# Side-chain preferences of a minibinder for endoribonuclease YbeY

The starting design is a helical minibinder of 64 residues that lays its third helix across strands of endoribonuclease YbeY from Chloroflexota. All structures, gains and losses described here come from prediction, not from measurement.

Target sequence: MKRLRSAGMGSTRAEIVVRAPRAYQAPGRLAGIRRAARAVLQDHGLEGKATLTVVLTDEESIRALNRRYRGVDAPTDVLAFPMDLELRPGVRHLGDIVIAFPYAARQAEREGHPLEGELALLVVHGALHLLGYDHDTPAAQRRMWARQRAILERLGFPDVAP

Starting binder sequence: MTIAEFIERLRAMRDDPDTPPEFRELLQELIEALENGDRNVEVLSPIFLRLRAQHGADGWDLFR

Computed backbone of the complex, before any changes:
């Protein structure tokens, strides 16, 4: 029995796009990032109903975005840029997640975490922000951290969640 | 918002006399892509990010 129809259609329609300079690429990395973003969509019943992008970039680039978008002239590990656009009936583009790869790599080493787990954490964190989560109150933080932990455990990275 | 509503917002900002010329060019590029039927995030997302990088917080209203 052939299974080609489901796999091909699902991937194209889910539309998790990952961009990274070649220097930041490694076997399985982009697929792992897609898997992390997809897990957030699945957790929220959005598989096939949403798109988003993840961009790996350098610290200078994310610092410039942080300055312009948040008014903070400093590097950061991740920025999430929400968007409310229906690309086609029933399919929303949630926005963009931008990750500073060198910052993530140093953080993973400092904490003794696998780099791929740190990247998964930042992807999950960013995707939850695109969906409207925040952590500016203790109650909001508990909700967001609980979702992060559950998703990361399913992805095989239980030790990287805050 | 729908694509039609988004294009209307993009045109309004493109035609605003206070919009910087460089930003107006990016807005026109996005409008043309959408009018040509581009719905592929691989095509659209780089333009979104360039707009955010150039306009900062003020460009934020375009996307919400």
């Amino acid at each position: 029995m052939k299974r080609l129809r489901s796999a091909g259609m699902g991937s194209t329609r889910a539309e998790i796009v990952v961009r990274a300079p070649r220097a930041y690429q490694a076997p399985g990395r982009l697929a792992g990032i897609r898997r992390a973003a997809r897990a957030v969509l699945q957790d929220h019943g959005l598989e096939g109903k949403a798109t988003l992008t993840v961009v790996l970039t350098d610290e200078e680039s994310i610092r410039a975005l942080n300055r312009r978008y948040r008014g903070v002239d400093a590097p950061t590990d991740v920025l999430a840029f929400p968007m409310d656009l229906e690309l086609r009936p029933g399919v929303r583009h949630l926005g963009d997640i931008v990750i500073a790869f060198p910052y993530a790599a140093r953080q993973a080493e400092r904490e003794g975490h696998p780099l791929e787990g740190e990247l998964a954490l930042l992807v999950v964190h960013g995707a939850l922000h695109l969906l409207g989560y925040d952590h500016d109150t203790p109650a909001a933080q508990r909700r967001m951290w609980a979702r992060q932990r559950a998703i990361l455990e399913r992805l095989g990275f239980p030790d990287v969640a805050p | 918002m729908t694509i039609a509503e988004f294009i209307e917002r993009l045109r309004a900002m493109r035609d605003d006399p206070d919009t910087p010329p460089e930003f107006r060019e990016l807005l026109q590029e996005l409008i043309e892509a959408l009018e040509n039927g581009d719905r592929n995030v691989e095509v659209l997302s780089p333009i979104f990010l360039r707009l955010r990088a150039q306009h900062g917080a003020d460009g934020w209203d375009l996307f919400r």

Along binder helix 3, V41 and E42 rest against target V17, S45 hydrogen-bonds to target T53 and D96, and L49 and R52 also meet target D96. Binder M1, I3 and F6 engage the target segment from M83 to L87. Where helix 3 gives way to helix 4, the binder backbone forms hydrogen bonds with R68 in a target helix.

## Helix 3 and the target strands

The first design combines F to L at position 6, R to F at position 52 and W to K at position 60, for a predicted gain. In helix 3, binder R52 had formed a salt bridge with target D96 and hydrogen bonds to the backbone of target F81 and P82. F52 gives these up and sits against target Y69, F81 and M83, a largely nonpolar group well suited to a phenyl ring. In helix 4, K60 lies along target Y69 and hydrogen-bonds to its backbone, whereas W60 only grazed that residue. In helix 1, L6 keeps target L85 but loses M83. The mutations cannot be credited separately, and all three pass into the incumbent, the best design so far.

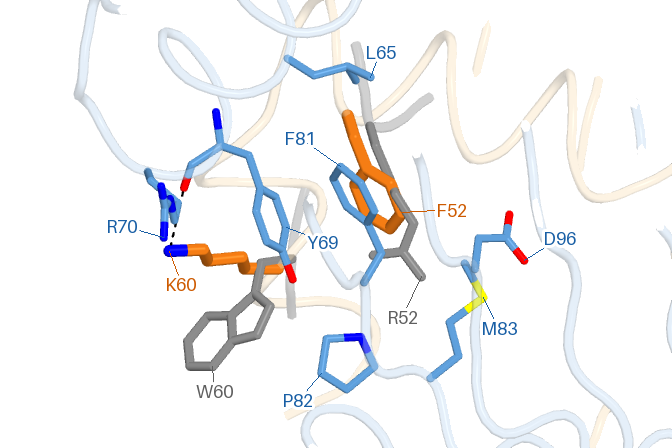
R to F at position 52 and W to K at position 60 near target Y69, F81, M83 and D96, with old side chains gray, new ones orange and target residues blue. Throughout, dashed lines are the polar contacts of just the one model drawn; the text follows the consensus of the predictions, so the two can differ.

Mutating L to N at position 49, in helix 3, produces a large predicted loss. The incumbent's leucine contacts target F81, D96 and V98, while the variant cannot be placed reliably on the target. A polar amide is probably a poor substitute beside the phenylalanine and valine, where it would shed water with little compensation.

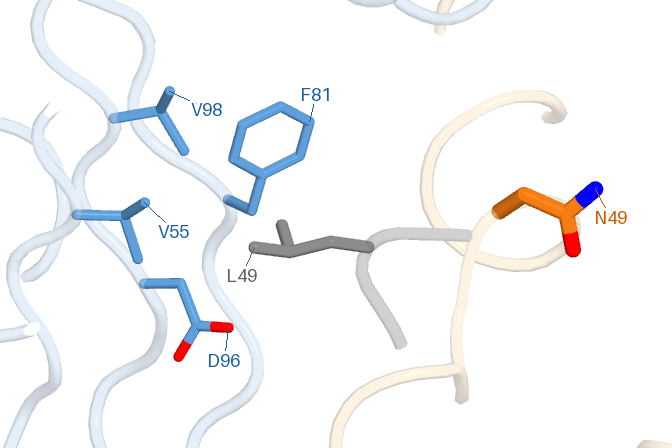
L to N at position 49, overlaid on the incumbent's pose beside target V55, F81, D96 and V98.

A predicted gain follows from V to L at position 41, early in helix 3. The leucine retains the valine's contacts with target V17 and H93 and also reaches target L87, suggesting that the added length improves nonpolar packing. Further along the helix, binder P46 meets target R19 and binder L49 picks up target V55. This design becomes the incumbent.

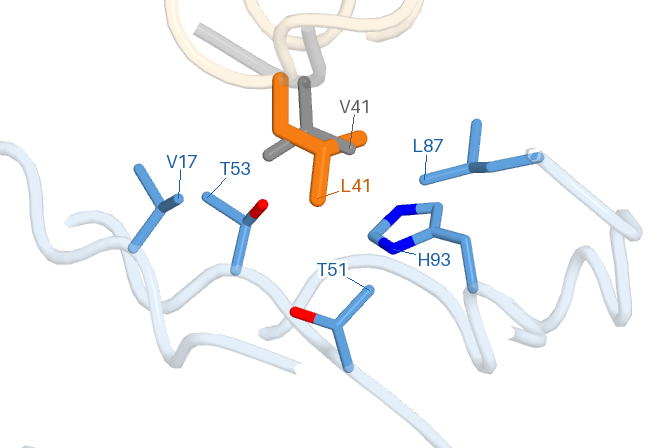
V to L at position 41, with target V17, L87 and H93.

The next design carries T to E at position 2, A to V at position 53 and F to Y at position 63, and shows a large predicted loss. In the incumbent, T2 in the N-terminal loop brushes target L85 and E86, A53 in helix 3 touches target L65, and F63 in helix 4 leans on target M83. No dependable arrangement emerges for the variant. A branched valine or an added hydroxyl might disturb the packing, but the cause is unresolved.

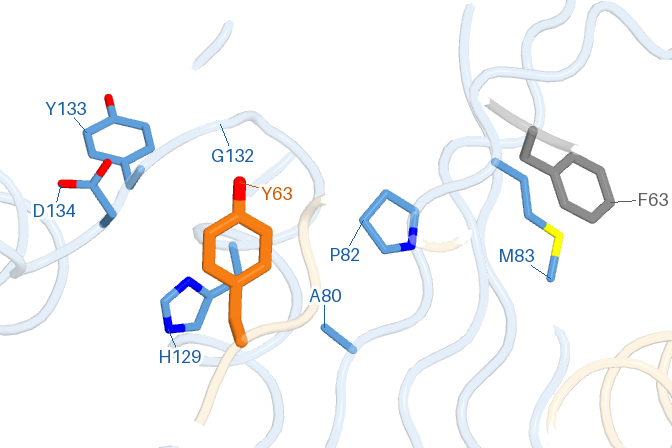
F to Y at position 63, superimposed on the incumbent's pose near target P82, M83 and Y133.

Together, L to M at position 41, F to L at position 48 and G to A at position 56 give a large predicted loss. Binder M41 keeps target L87 and H93 but releases V17, L48 in helix 3 still meets target M83, and A56 in helix 4 presses on target Y69, which the glycine scarcely reached. Elsewhere, binder L49 loses target V55 and V98, and binder A53 loses target L65. Helix 3 may therefore be less well seated, although no single mutation can be blamed.

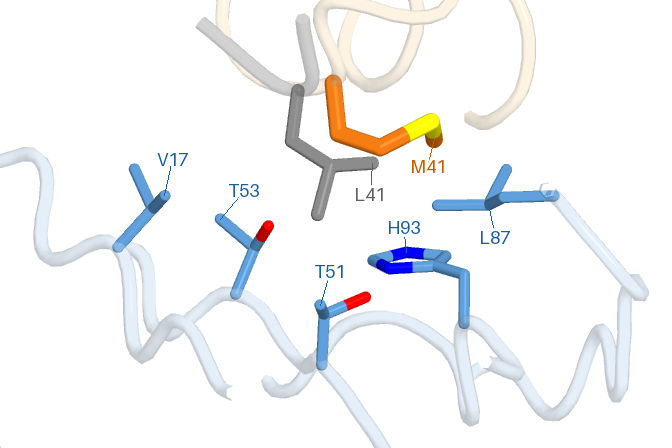
L to M at position 41, with target V17, L87 and H93.

Combining R to E at position 39, L to Y at position 41 and L to F at position 49 leads to a large predicted loss. Binder R39, in a loop, only skims target L87 and R88, but both leucines are well engaged: L41 with target V17, L87 and H93, and L49 with target V55, F81 and V98. The variant's placement is uncertain. The aromatic rings may be too bulky for these sites, though the charge reversal could also contribute.

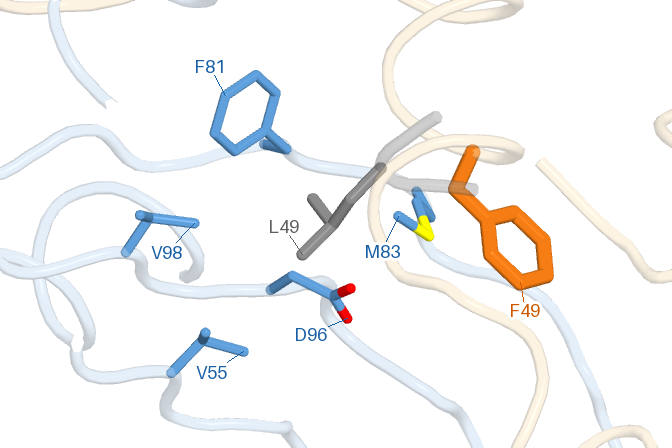
L to F at position 49, overlaid on the incumbent's pose among target V55, F81 and V98.

## Positions in and around the contact face

With E to A at position 25, in helix 2, the prediction is essentially unchanged. Neither side chain keeps up any contact with the target, which fits the neutral result. The incumbent retains its glutamate.

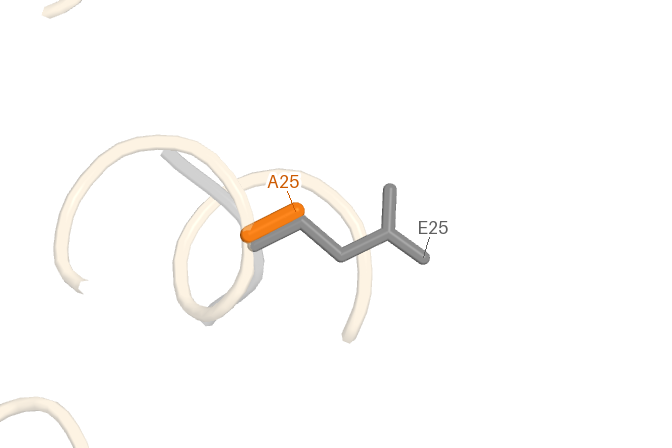
E to A at position 25, with no target residue near enough to draw.

The mutation R to K at position 50 brings no appreciable predicted gain or loss. Although it lies in helix 3, neither residue engages the target consistently, and the positive charge is conserved. The arginine stays.

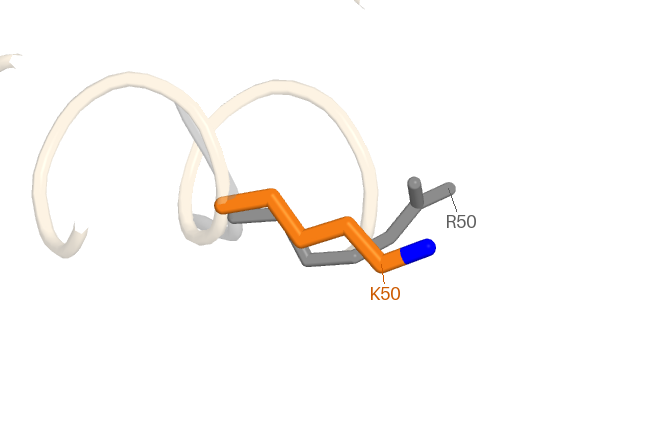
R to K at position 50, with no target residue within drawing range.

A large predicted loss results from E to Y at position 42, also in helix 3. The glutamate lies against target V17, whereas the tyrosine variant finds no convincing position on the target. Target R19 is close by, so removing the negative charge may cost a favorable attraction, and the ring may also be hard to accommodate.

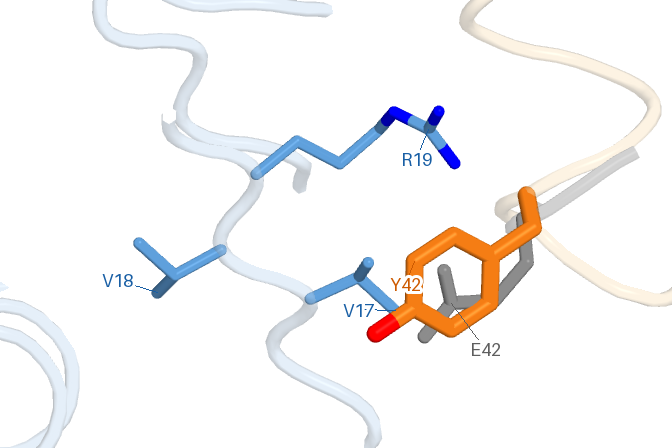
E to Y at position 42, beside target V17, V18 and R19.

A design with L to G at position 6, L to V at position 44 and K to R at position 60 registers a large predicted loss. Beforehand, binder L6 contacts target L85, L44 in helix 3 grazes target L87, and K60 bonds to the backbone of target Y69. The new complex is too uncertain for its contacts to be read. Glycine removes a nonpolar side chain, and both glycine and valine favor helices less than leucine does, so the fold itself may suffer. The arginine's effect cannot be separated out.

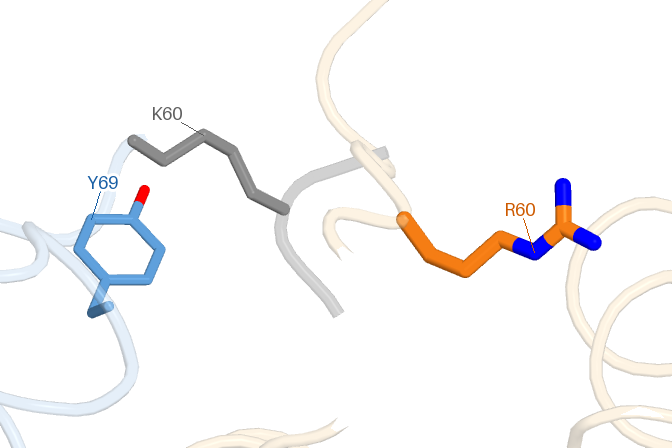
K to R at position 60, superimposed on the incumbent's pose next to target Y69.

Changing F to L at position 23, in helix 2, yields a predicted gain. Neither residue touches the target persistently, so the contacts do not explain the result; an adjustment within the binder is one possibility. L23 is carried forward in the new incumbent.

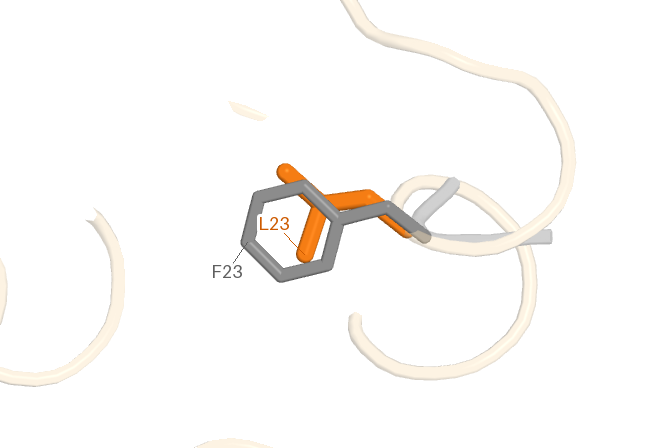
F to L at position 23, with no target residue close enough to show.

## The central helix and its flanks

The combination of L to N at position 41, L to D at position 49 and A to V at position 53 brings a large predicted loss. The incumbent uses these positions to cover nonpolar target side chains, including V17 and L87, then V55, F81 and V98, then L65. The variant has no reliable placement. Replacing the leucines with polar groups is a plausible cause, consistent with the earlier asparagine at position 49, though the valine may share responsibility.

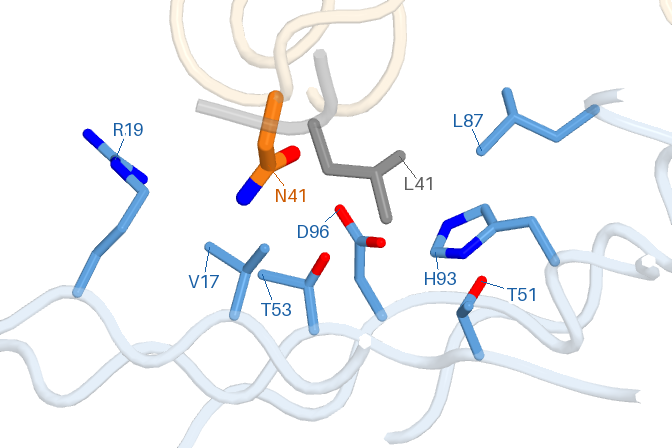
L to N at position 41, overlaid on the incumbent's pose near target V17, L87 and H93.

For R to Y at position 39, P to F at position 46 and L to V at position 49, the outcome is a large predicted loss. Binder R39 had lightly touched target L87, P46 in helix 3 had rested on target R19, and L49 had spanned target V55, F81 and V98. How the variant sits is unclear. Valine may be too short to fill the leucine's site, and phenylalanine may crowd target R19.

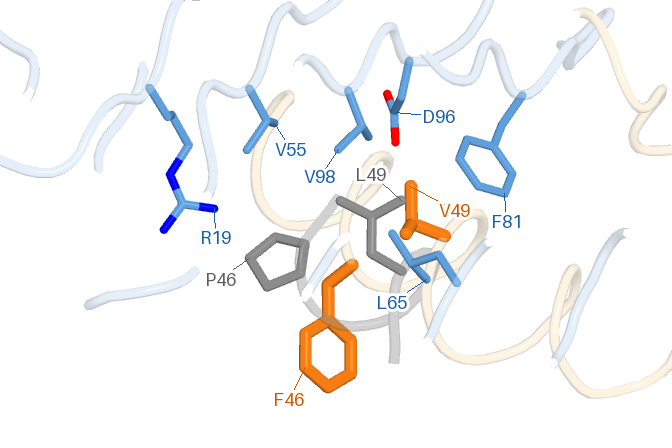
L to V at position 49 and P to F at position 46, with target R19, V55, F81 and V98.

Introducing L to D at position 49, F to L at position 52 and A to S at position 57 causes a large predicted loss. Binder D49 trades the nonpolar contacts with target V55, F81 and V98 for a salt bridge to target R19. Binder L52 keeps target Y69 and F81, adds a backbone hydrogen bond to that tyrosine, and touches target D96 in place of M83. In helix 4, S57, like the alanine, makes only marginal contact with target R68. Binder I3 and L41 also lose target L87, and binder S45 loses its bond to target D96. The new polar contacts apparently fail to repay the lost packing.

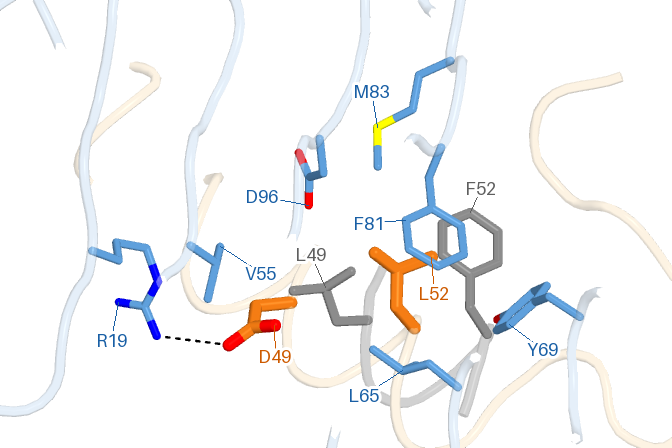
F to L at position 52 and L to D at position 49, with target R19, Y69, F81 and D96.

Another design joins A to P at position 4, T to S at position 19 and L to M at position 41, and shows a predicted gain. Binder positions 4, in helix 1, and 19, in a loop, have no lasting target contact before or after. M41 again holds target L87 and H93 without V17, while binder S45 now nestles against target T53 and hydrogen-bonds to it. Methionine has thus accompanied both a loss and a gain, so it appears tolerated without being demonstrably beneficial. All three mutations enter the incumbent.

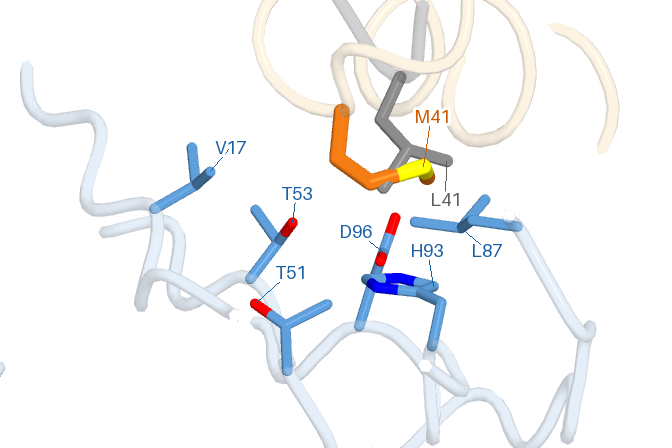
L to M at position 41, with target V17, T53, L87 and H93.

Mutating A to M at position 57, in helix 4, gives a large predicted loss. In this incumbent, the alanine shares a backbone-to-backbone hydrogen bond with target R68. The methionine lacks that bond and merely brushes target R68 and Y69, suggesting that its bulk keeps the two backbones apart.

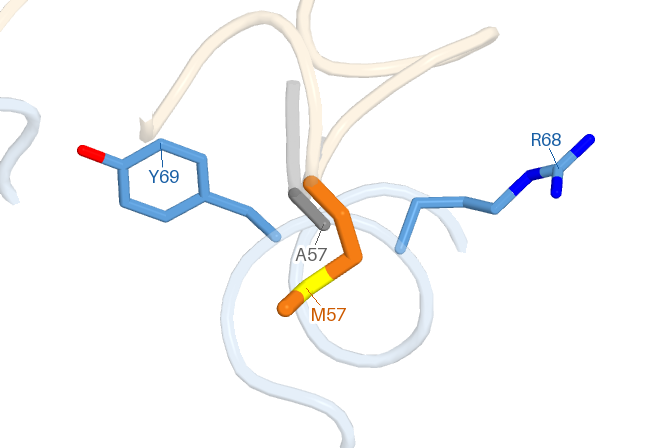
A to M at position 57, beside target R68 and Y69.

## The interface as a whole

The best design overall shows a large predicted gain over the start and has a confidently modelled interface. It differs from the starting binder by carrying P4, L6, S19, L23, M41, F52 and K60.

Final binder sequence: MTIPELIERLRAMRDDPDSPPELRELLQELIEALENGDRNMEVLSPIFLRLFAQHGADGKDLFR

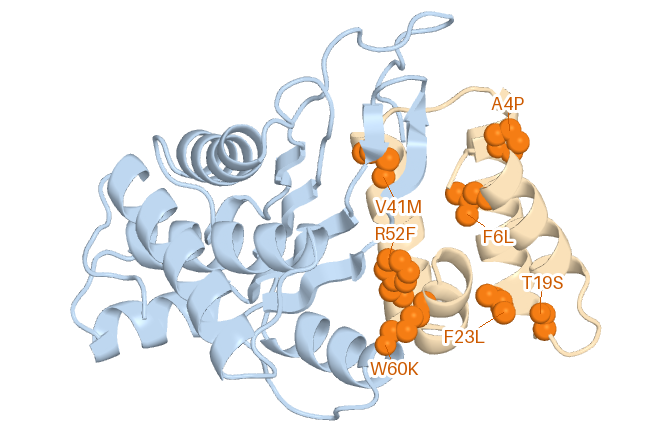
The final complex, with the target pale blue, the binder pale orange and side chains that differ from the start as orange spheres.

The predictions favor a binder whose helix 3 presents well-fitted nonpolar side chains: leucine at position 49 against target F81 and V98, and leucine or methionine at position 41, long enough to reach target L87. The favored designs also place F52 against target Y69, F81 and M83, and F48 against target M83, although neither is tested alone. Binder I3, L6 and F63 extend this nonpolar cover over target M83, L85 and L87.

Around that core, the modelled interface pairs binder E42 with target R19, binder S45 with target T53 and D96, and binder K60 with the backbone of target Y69. Backbone hydrogen bonds tie binder M1 to target D84 and E86, and binder Q54 and A57 to target R68. The predictions argue most directly against a polar residue at position 49, tyrosine in place of the glutamate at position 42, and a long side chain in place of the alanine at position 57.